A nanobody against a Mu-like prophage protein from Azospirillum

The target was the Mu-like prophage FluMu N-terminal domain-containing protein from Azospirillum.

Target sequence: MAKLRLLATVKVAKETTLRPGAVIEVKDPEDEQAASLVARGFARWVKPGDEAEGEALPLDRIIAAIGKLDPANAKHFKGGKPELKALGDVLGADITADQRDQAWAALQG

Starting nanobody, numbered sequentially rather than by an antibody scheme: QLQLVESGGGLVQAGGSMRLSCAASRNIRGLWMGWHRQAPGKQRELVAKILGHVPDYADSVKGRFTISRDNTKNTVYLQMNSLKVEDTAVYYCAAYRVSQPPYYWGQGTQVTVSS

A model of the two together, with the target as the first chain:
Amino acid sequence: MAKLRLLATVKVAKETTLRPGAVIEVKDPEDEQAASLVARGFARWVKPGDEAEGEALPLDRIIAAIGKLDPANAKHFKGGKPELKALGDVLGADITADQRDQAWAALQG
Amino acid sequence: QLQLVESGGGLVQAGGSMRLSCAASRNIRGLWMGWHRQAPGKQRELVAKILGHVPDYADSVKGRFTISRDNTKNTVYLQMNSLKVEDTAVYYCAAYRVSQPPYYWGQGTQVTVSS
């Protein structure tokens, strides 16, 4: 199976929308819908050895999103760290734990 | 114990400016710092907060208020411009811990905006 990383918000079902940074599996790498998303700049193929996500989001945007969280809200913070879902909701994009940890470390220091 | 002491409040004409200061008794590096306010008969509300260099504001004060910090002086500031009568309140400095209620509050300083 091949994988796409989304670079834009894509509605995949009536009540299901995926956002930038999301990775989806494609059973047939020659699938016309997948090829169309790539050609239009809405996705890219995940290359071998390129397993990191979030190339589309500068670290400074993630840092700013942390600043919008509520430090007293348990849905925003778990284990003393910003929650990935809460950050994704602020950013409008999925981010990885590595991206969150880098941004969080920048604010701690 | 961390102690917070506000200063700078008082009476000001609408359209005027005022700067509040919050002196902390200990190092505030890495803490969320913030300003809340409480008008008579209303609940205490967040006005502004800052983590590191990243501020966040309530919609009612965006573009008029600026929060800043000086970690070398353990001090947080609130610059209030274009003041409105609706800004009249007791202003409280707060320091926050993550995933806990605000742990430390100052005593508050009265800001009164007259028309």

All structures and binding effects were computed, not measured, and may be mistaken.

Binding with the nanobody mutations Leu51 to Trp in CDR2 and Arg97 to Phe and Val98 to Leu in CDR3 was predicted to worsen. In the parent sequence, Leu51 lay against target Trp104 and Val98 against target Phe77, while Arg97 grazed target Pro71. The mutant could not be placed reliably. Larger side chains may have crowded the two aromatic rings, although no mutation was tested alone.

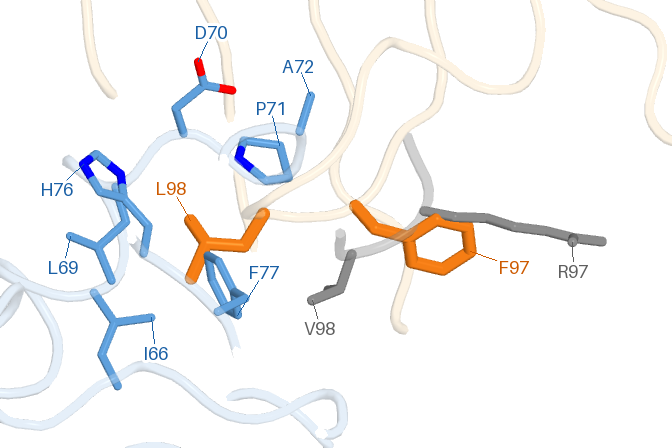
Val98 to Leu and Arg97 to Phe overlaid on the parent pose, with old side chains gray, new ones orange and target residues, including Pro71 and Phe77, blue. The close-ups each come from a single predicted structure, whose polar contacts are dashed; the text follows the consensus of the predictions, so the two can differ.

With Arg29 to Tyr in CDR1 and Gly52 to Ser and His53 to Tyr in CDR2, predicted binding held steady. Tyr29 hydrogen-bonded to the backbone of target Gln108, and Ser52 and Tyr53 both settled against target Leu107, where the old residues had made only glancing contact. The closer fit brought no evident gain, and the parent sequence was kept.

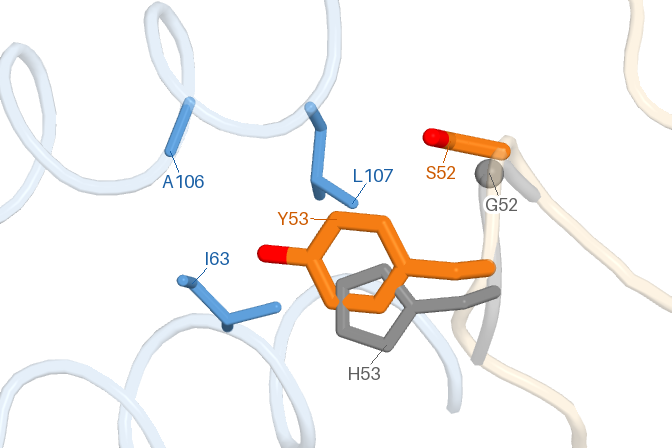
His53 to Tyr and Gly52 to Ser beside target Ile63, Ala106 and Leu107.

After Trp32 to Ser, Val54 to Met, Asp56 to Gln and Gln100 to Met, modelled binding moved downward from that of the parent sequence. Trp32 in CDR1 had covered target Gly67, Pro71 and Phe77, and Asp56 in CDR2 had formed a salt bridge with target Lys68. Serine offers little nonpolar surface and glutamine no charge, so either loss could explain why no dependable pose emerged.

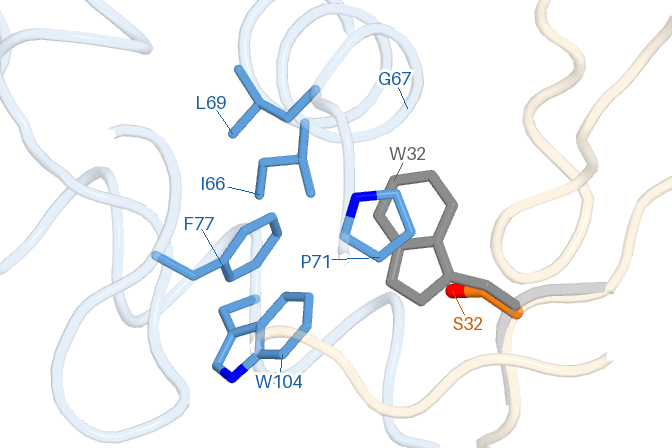
Trp32 to Ser overlaid on the parent pose, near target Gly67, Pro71 and Phe77.

Binding with His53 to Tyr, Arg97 to Ser and Gln100 to Leu was computed to worsen. His53 had only brushed target Ile63 and Leu107, Arg97 had skimmed target Pro71, and Gln100 in CDR3 had no lasting partner. These sparse contacts did not explain the decline, and the mutant's placement was uncertain.

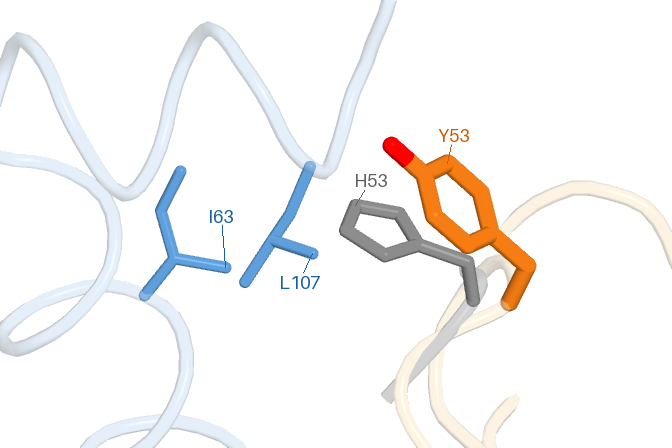
His53 to Tyr beside target Ile63 and Leu107.

With Val54 to Met, Asp56 to Tyr and Ser99 to Gly, predicted binding weakened. Val54 had sat loosely by the target helix bearing Ile63, and Ser99 in CDR3 had hydrogen-bonded to the backbone of target Pro71 and Phe77. No clear pose was found. Tyrosine could not reproduce the salt bridge from Asp56 to target Lys68, and glycine may have made CDR3 too flexible.

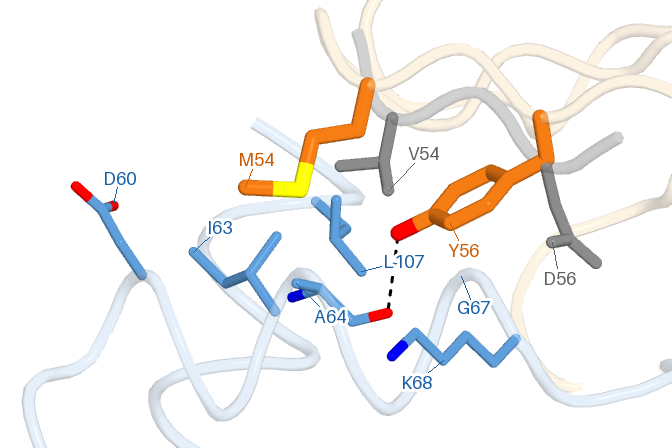
Val54 to Met and Asp56 to Tyr near target Ile63, Ala64, Gly67 and Lys68.

After Arg29 to Tyr, Trp32 to Phe, Met33 to Val and Gly52 to Ser, modelled binding moved upward. Phe32 covered target Gly67, Pro71 and Phe77 as tryptophan had, suggesting that one ring sufficed. Ser52 rested on target Leu107 and hydrogen-bonded to its backbone, whereas Tyr29 made only light contact and Val33 nothing steady. Tyr29 and Ser52 had already appeared without benefit, so the gain may have involved positions 32 and 33. This mutant became the parent sequence.

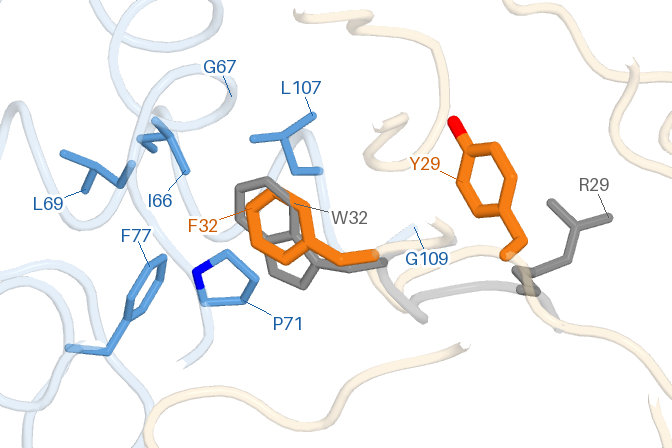
Trp32 to Phe and Arg29 to Tyr with target Gly67, Pro71, Phe77, Leu107 and Gly109.

Binding with Phe32 to Tyr, Lys49 to Ile and Ser99 to Met was predicted to worsen sharply. Lys49 in CDR2 had lain along target Pro71 and hydrogen-bonded to the backbone of target Gly67 and Leu69. Carbonyls exposed at the end of a helix suit an ammonium group, which isoleucine lacks. That loss may have left the pose unresolved, although the other mutations also altered residues touching target Phe77.

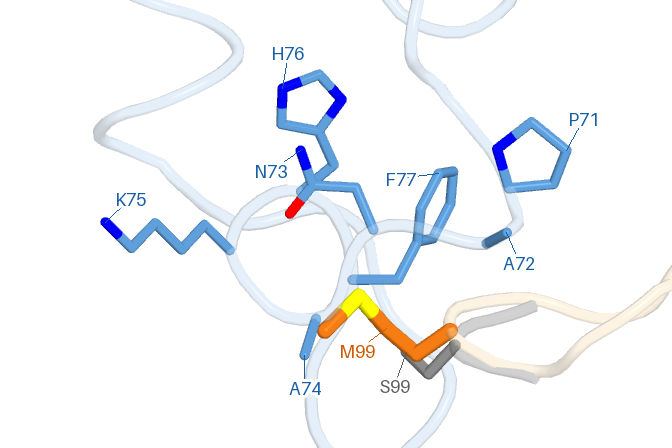
Ser99 to Met overlaid on the parent pose, beside the target loop from Pro71 to Phe77.

With Gly30 to Asn in CDR1 and Pro102 to Gln in CDR3, predicted binding improved. Asn30 supplied a side chain that leaned on target Gln108, which glycine had scarcely reached, while Gln102 made no steady contact. Elsewhere, nanobody Tyr96 gained contact with target Ala72, and Ser52 lost its hydrogen bond to target Leu107. Either the added packing or a CDR3 freed of a proline could have helped. Both mutations were carried forward.

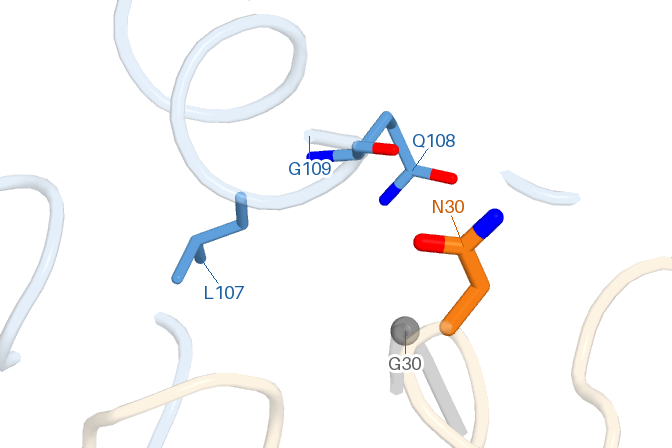
Gly30 to Asn beside target Leu107, Gln108 and Gly109.

After Ile28 to Thr, Tyr29 to Arg, His53 to Tyr and Ser99 to Lys, modelled binding moved neither up nor down. Tyr53 gained packing against target Leu107, but Arg29 loosened the contact that tyrosine had made with target Gly109, so the effects may have cancelled. Thr28 and Lys99 made little or no contact. The parent sequence was retained.

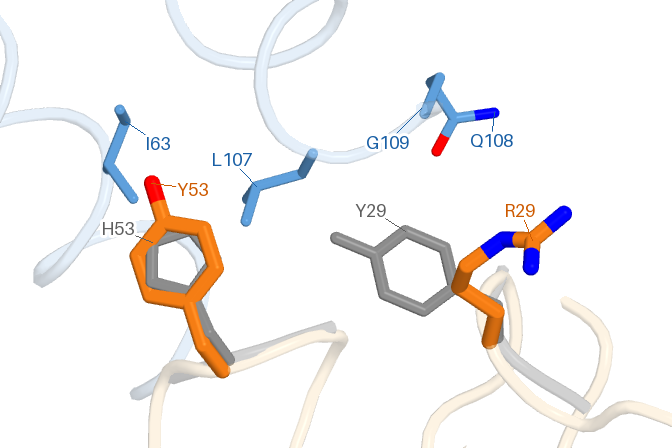
Tyr29 to Arg and His53 to Tyr near target Ile63, Leu107 and Gly109.

Binding with Tyr29 to Arg, Asn30 to His and Arg97 to Ser was predicted to hold. His30 kept the packing against target Gln108 and added a hydrogen bond to its backbone, perhaps offsetting the lost contact between position 29 and target Gly109. Neither residue at position 97 engaged the target steadily. None of the mutations was adopted here.

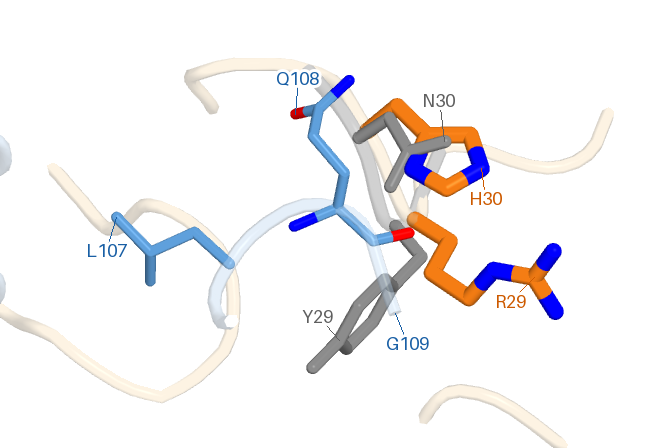
Asn30 to His and Tyr29 to Arg beside target Leu107, Gln108 and Gly109.

With Leu51 to Tyr and Asp56 to Tyr, computed binding weakened greatly. Leu51 had lightly touched target Ile66, Trp104 and Leu107, and Asp56 had lain against target Lys68. The mutant had no well-defined pose. Tyrosine may have been too bulky for the first, hydrophobic site, and it removed a complementary charge at the second.

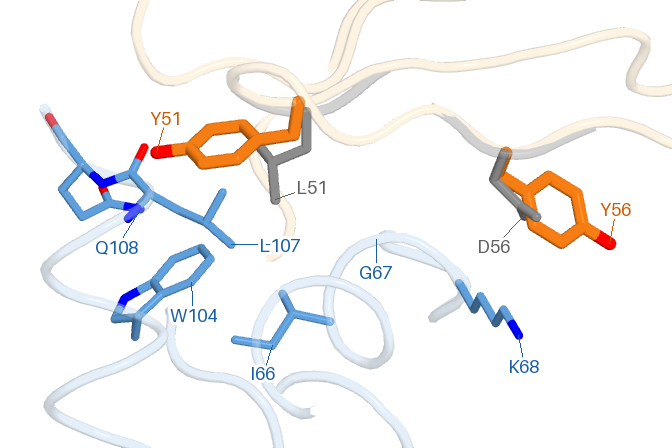
Asp56 to Tyr and Leu51 to Tyr overlaid on the parent pose, near target Lys68, Trp104 and Leu107.

After Asn30 to Tyr, Lys49 to Asp, Val98 to Ala and Tyr103 to Glu, modelled binding moved steeply downward. Val98 had nestled among target Pro71, Phe77, Gly80 and Trp104, and Tyr103 in CDR3 had rested on target Ala72. Alanine probably underfilled the valine site, and aspartate could not donate the hydrogen bonds of Lys49. With four mutations and no reliable pose, the causes could not be separated.

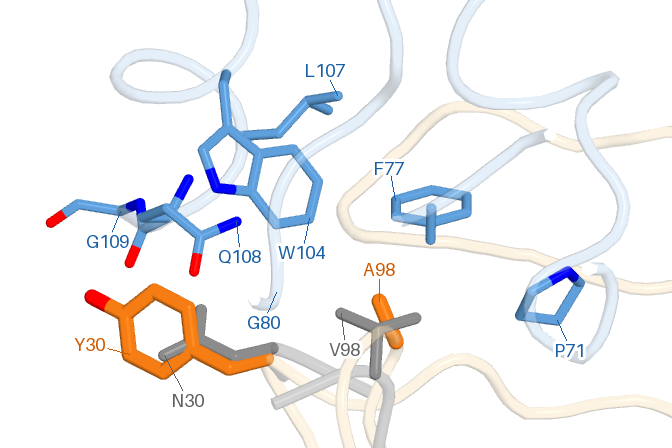
Val98 to Ala and Asn30 to Tyr overlaid on the parent pose, near target Phe77, Trp104 and Gln108.

Binding with Phe32 to Leu, Lys49 to Asn, Leu51 to Asn and Val98 to Leu was predicted to worsen greatly. Phe32, Lys49 and Val98 had all converged on target Pro71. Reshaping them together, while placing a polar Asn51 by target Trp104, probably disrupted the centre of the interface, and no convincing complex emerged.

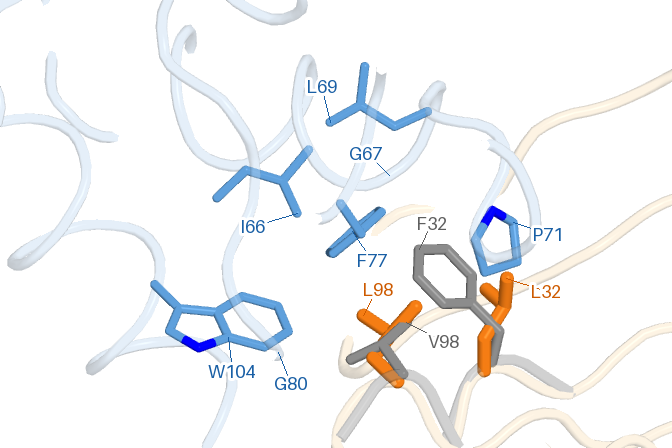
Val98 to Leu and Phe32 to Leu overlaid on the parent pose, near target Pro71, Phe77 and Trp104.

With Asn30 to Ser and His53 to Ile, predicted binding weakened severely. The shorter Ser30 hardly reached target Gln108, and Ile53 lost the light contacts of histidine with target Ile63 and Leu107. Nanobody Val54 gained packing against target Gly67, evidently without compensating. This edge of the interface may have mattered more than its modest contacts suggested.

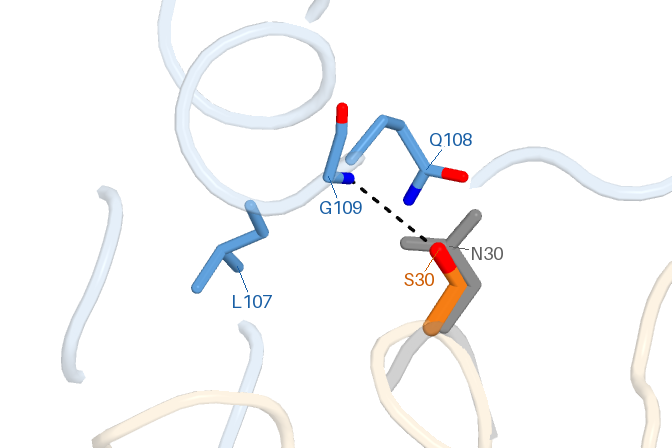
Asn30 to Ser beside target Leu107, Gln108 and Gly109.

After His53 to Tyr, Arg97 to Ser and Ser99 to Lys, modelled binding moved upward. The broad ring of Tyr53 spanned target Ile63 and Leu107, nonpolar side chains from two helices, while Ser97 and Lys99 had no steady partners. Nanobody Asn30 gained a hydrogen bond to the backbone of target Gly109, Leu51 closed onto target Trp104, and Phe32 lost its packing against target Gly67. Each mutation had appeared in a neutral mutant alongside Tyr29 to Arg, so keeping Tyr29 may have let a benefit show. This mutant became the parent sequence.

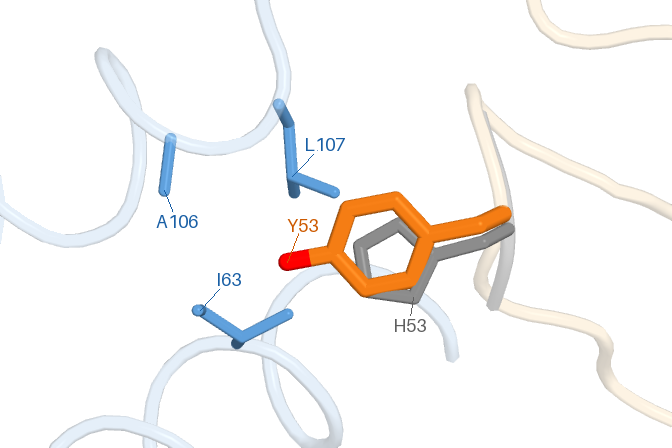
His53 to Tyr beside target Ile63, Ala106 and Leu107.

Binding with Phe32 to Leu, Asp56 to Asn and Tyr103 to Phe was computed to worsen sharply. Although conservative in appearance, the mutations removed a ring from target Pro71 and Phe77, a charge beside target Lys68, and a hydroxyl from the residue resting on target Ala72. Any of these losses could have contributed, and the pose was too uncertain to distinguish them.

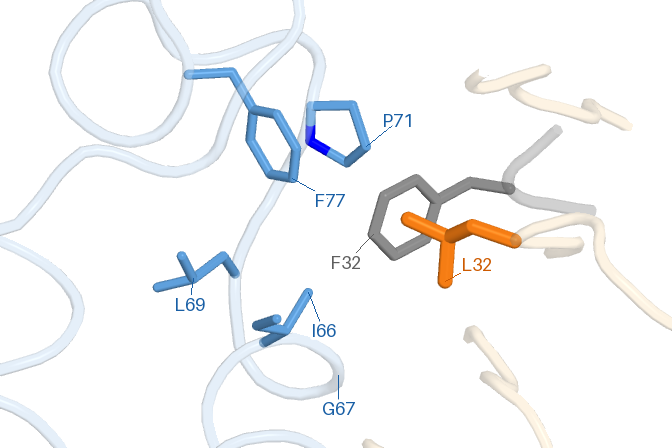
Phe32 to Leu near target Gly67, Pro71 and Phe77.

With Phe32 to Lys, Lys49 to Gln and Ser52 to Phe, predicted binding weakened greatly. No trustworthy pose was obtained. Lys32 would have brought a charge against nonpolar target Pro71 and Phe77, Gln49 may have fallen short of the backbone of target Gly67 and Leu69, and Phe52 may have crowded target Leu107.

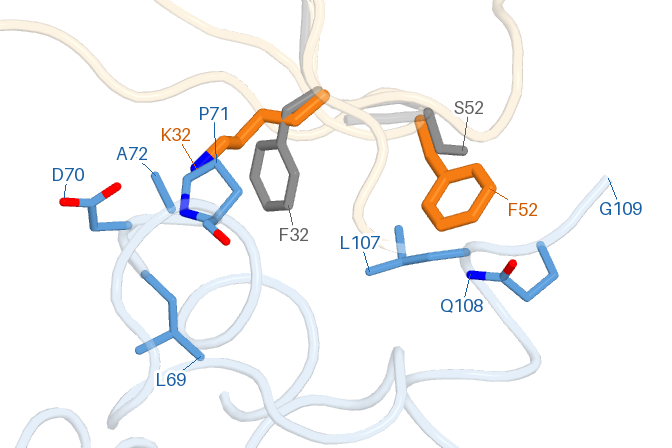
Ser52 to Phe and Phe32 to Lys overlaid on the parent pose, near target Pro71 and Leu107.

The best design was therefore the mutant that added Tyr53, Ser97 and Lys99 to the previously retained Tyr29, Asn30, Phe32, Val33, Ser52 and Gln102. It was predicted to bind far better than the starting nanobody, through a confidently modelled interface.

Final sequence: QLQLVESGGGLVQAGGSMRLSCAASRNIYNLFVGWHRQAPGKQRELVAKILSYVPDYADSVKGRFTISRDNTKNTVYLQMNSLKVEDTAVYYCAAYSVKQPQYYWGQGTQVTVSS

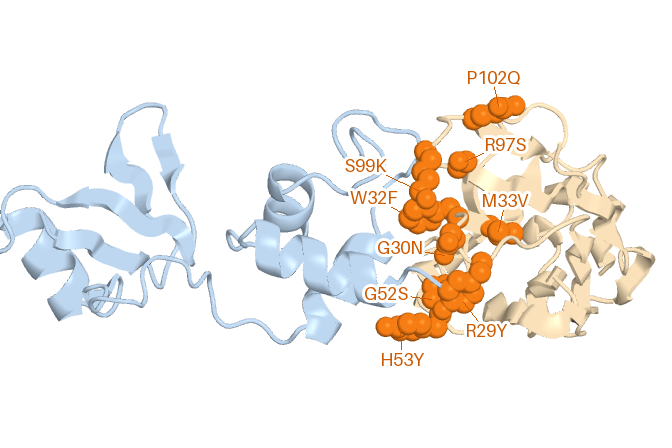
The final complex, with the target pale blue, the nanobody pale orange and side chains that differ from the start as orange spheres.

The predictions favored a binder that enclosed target Pro71 and Phe77 with an aromatic Phe32 and a compact Val98, supported by Tyr96 and Tyr103 at target Ala72 and Leu51 at target Trp104. They also favored a long, charged hydrogen-bond donor, Lys49, at the backbone of target Gly67 and Leu69, and an acidic Asp56 beside target Lys68. Gains accompanied fuller coverage of the target's last residues, Leu107 to Gly109, by tyrosines at binder positions 29 and 53, a polar Asn30 and a small Ser52.

The predictions disfavored every mutant that replaced nanobody Lys49, Leu51, Asp56 or Val98, or put serine, leucine, lysine or tyrosine at position 32, as well as the pairing of Ser30 with Ile53. Because mutations always came in groups, the preferences at individual positions remained inferences.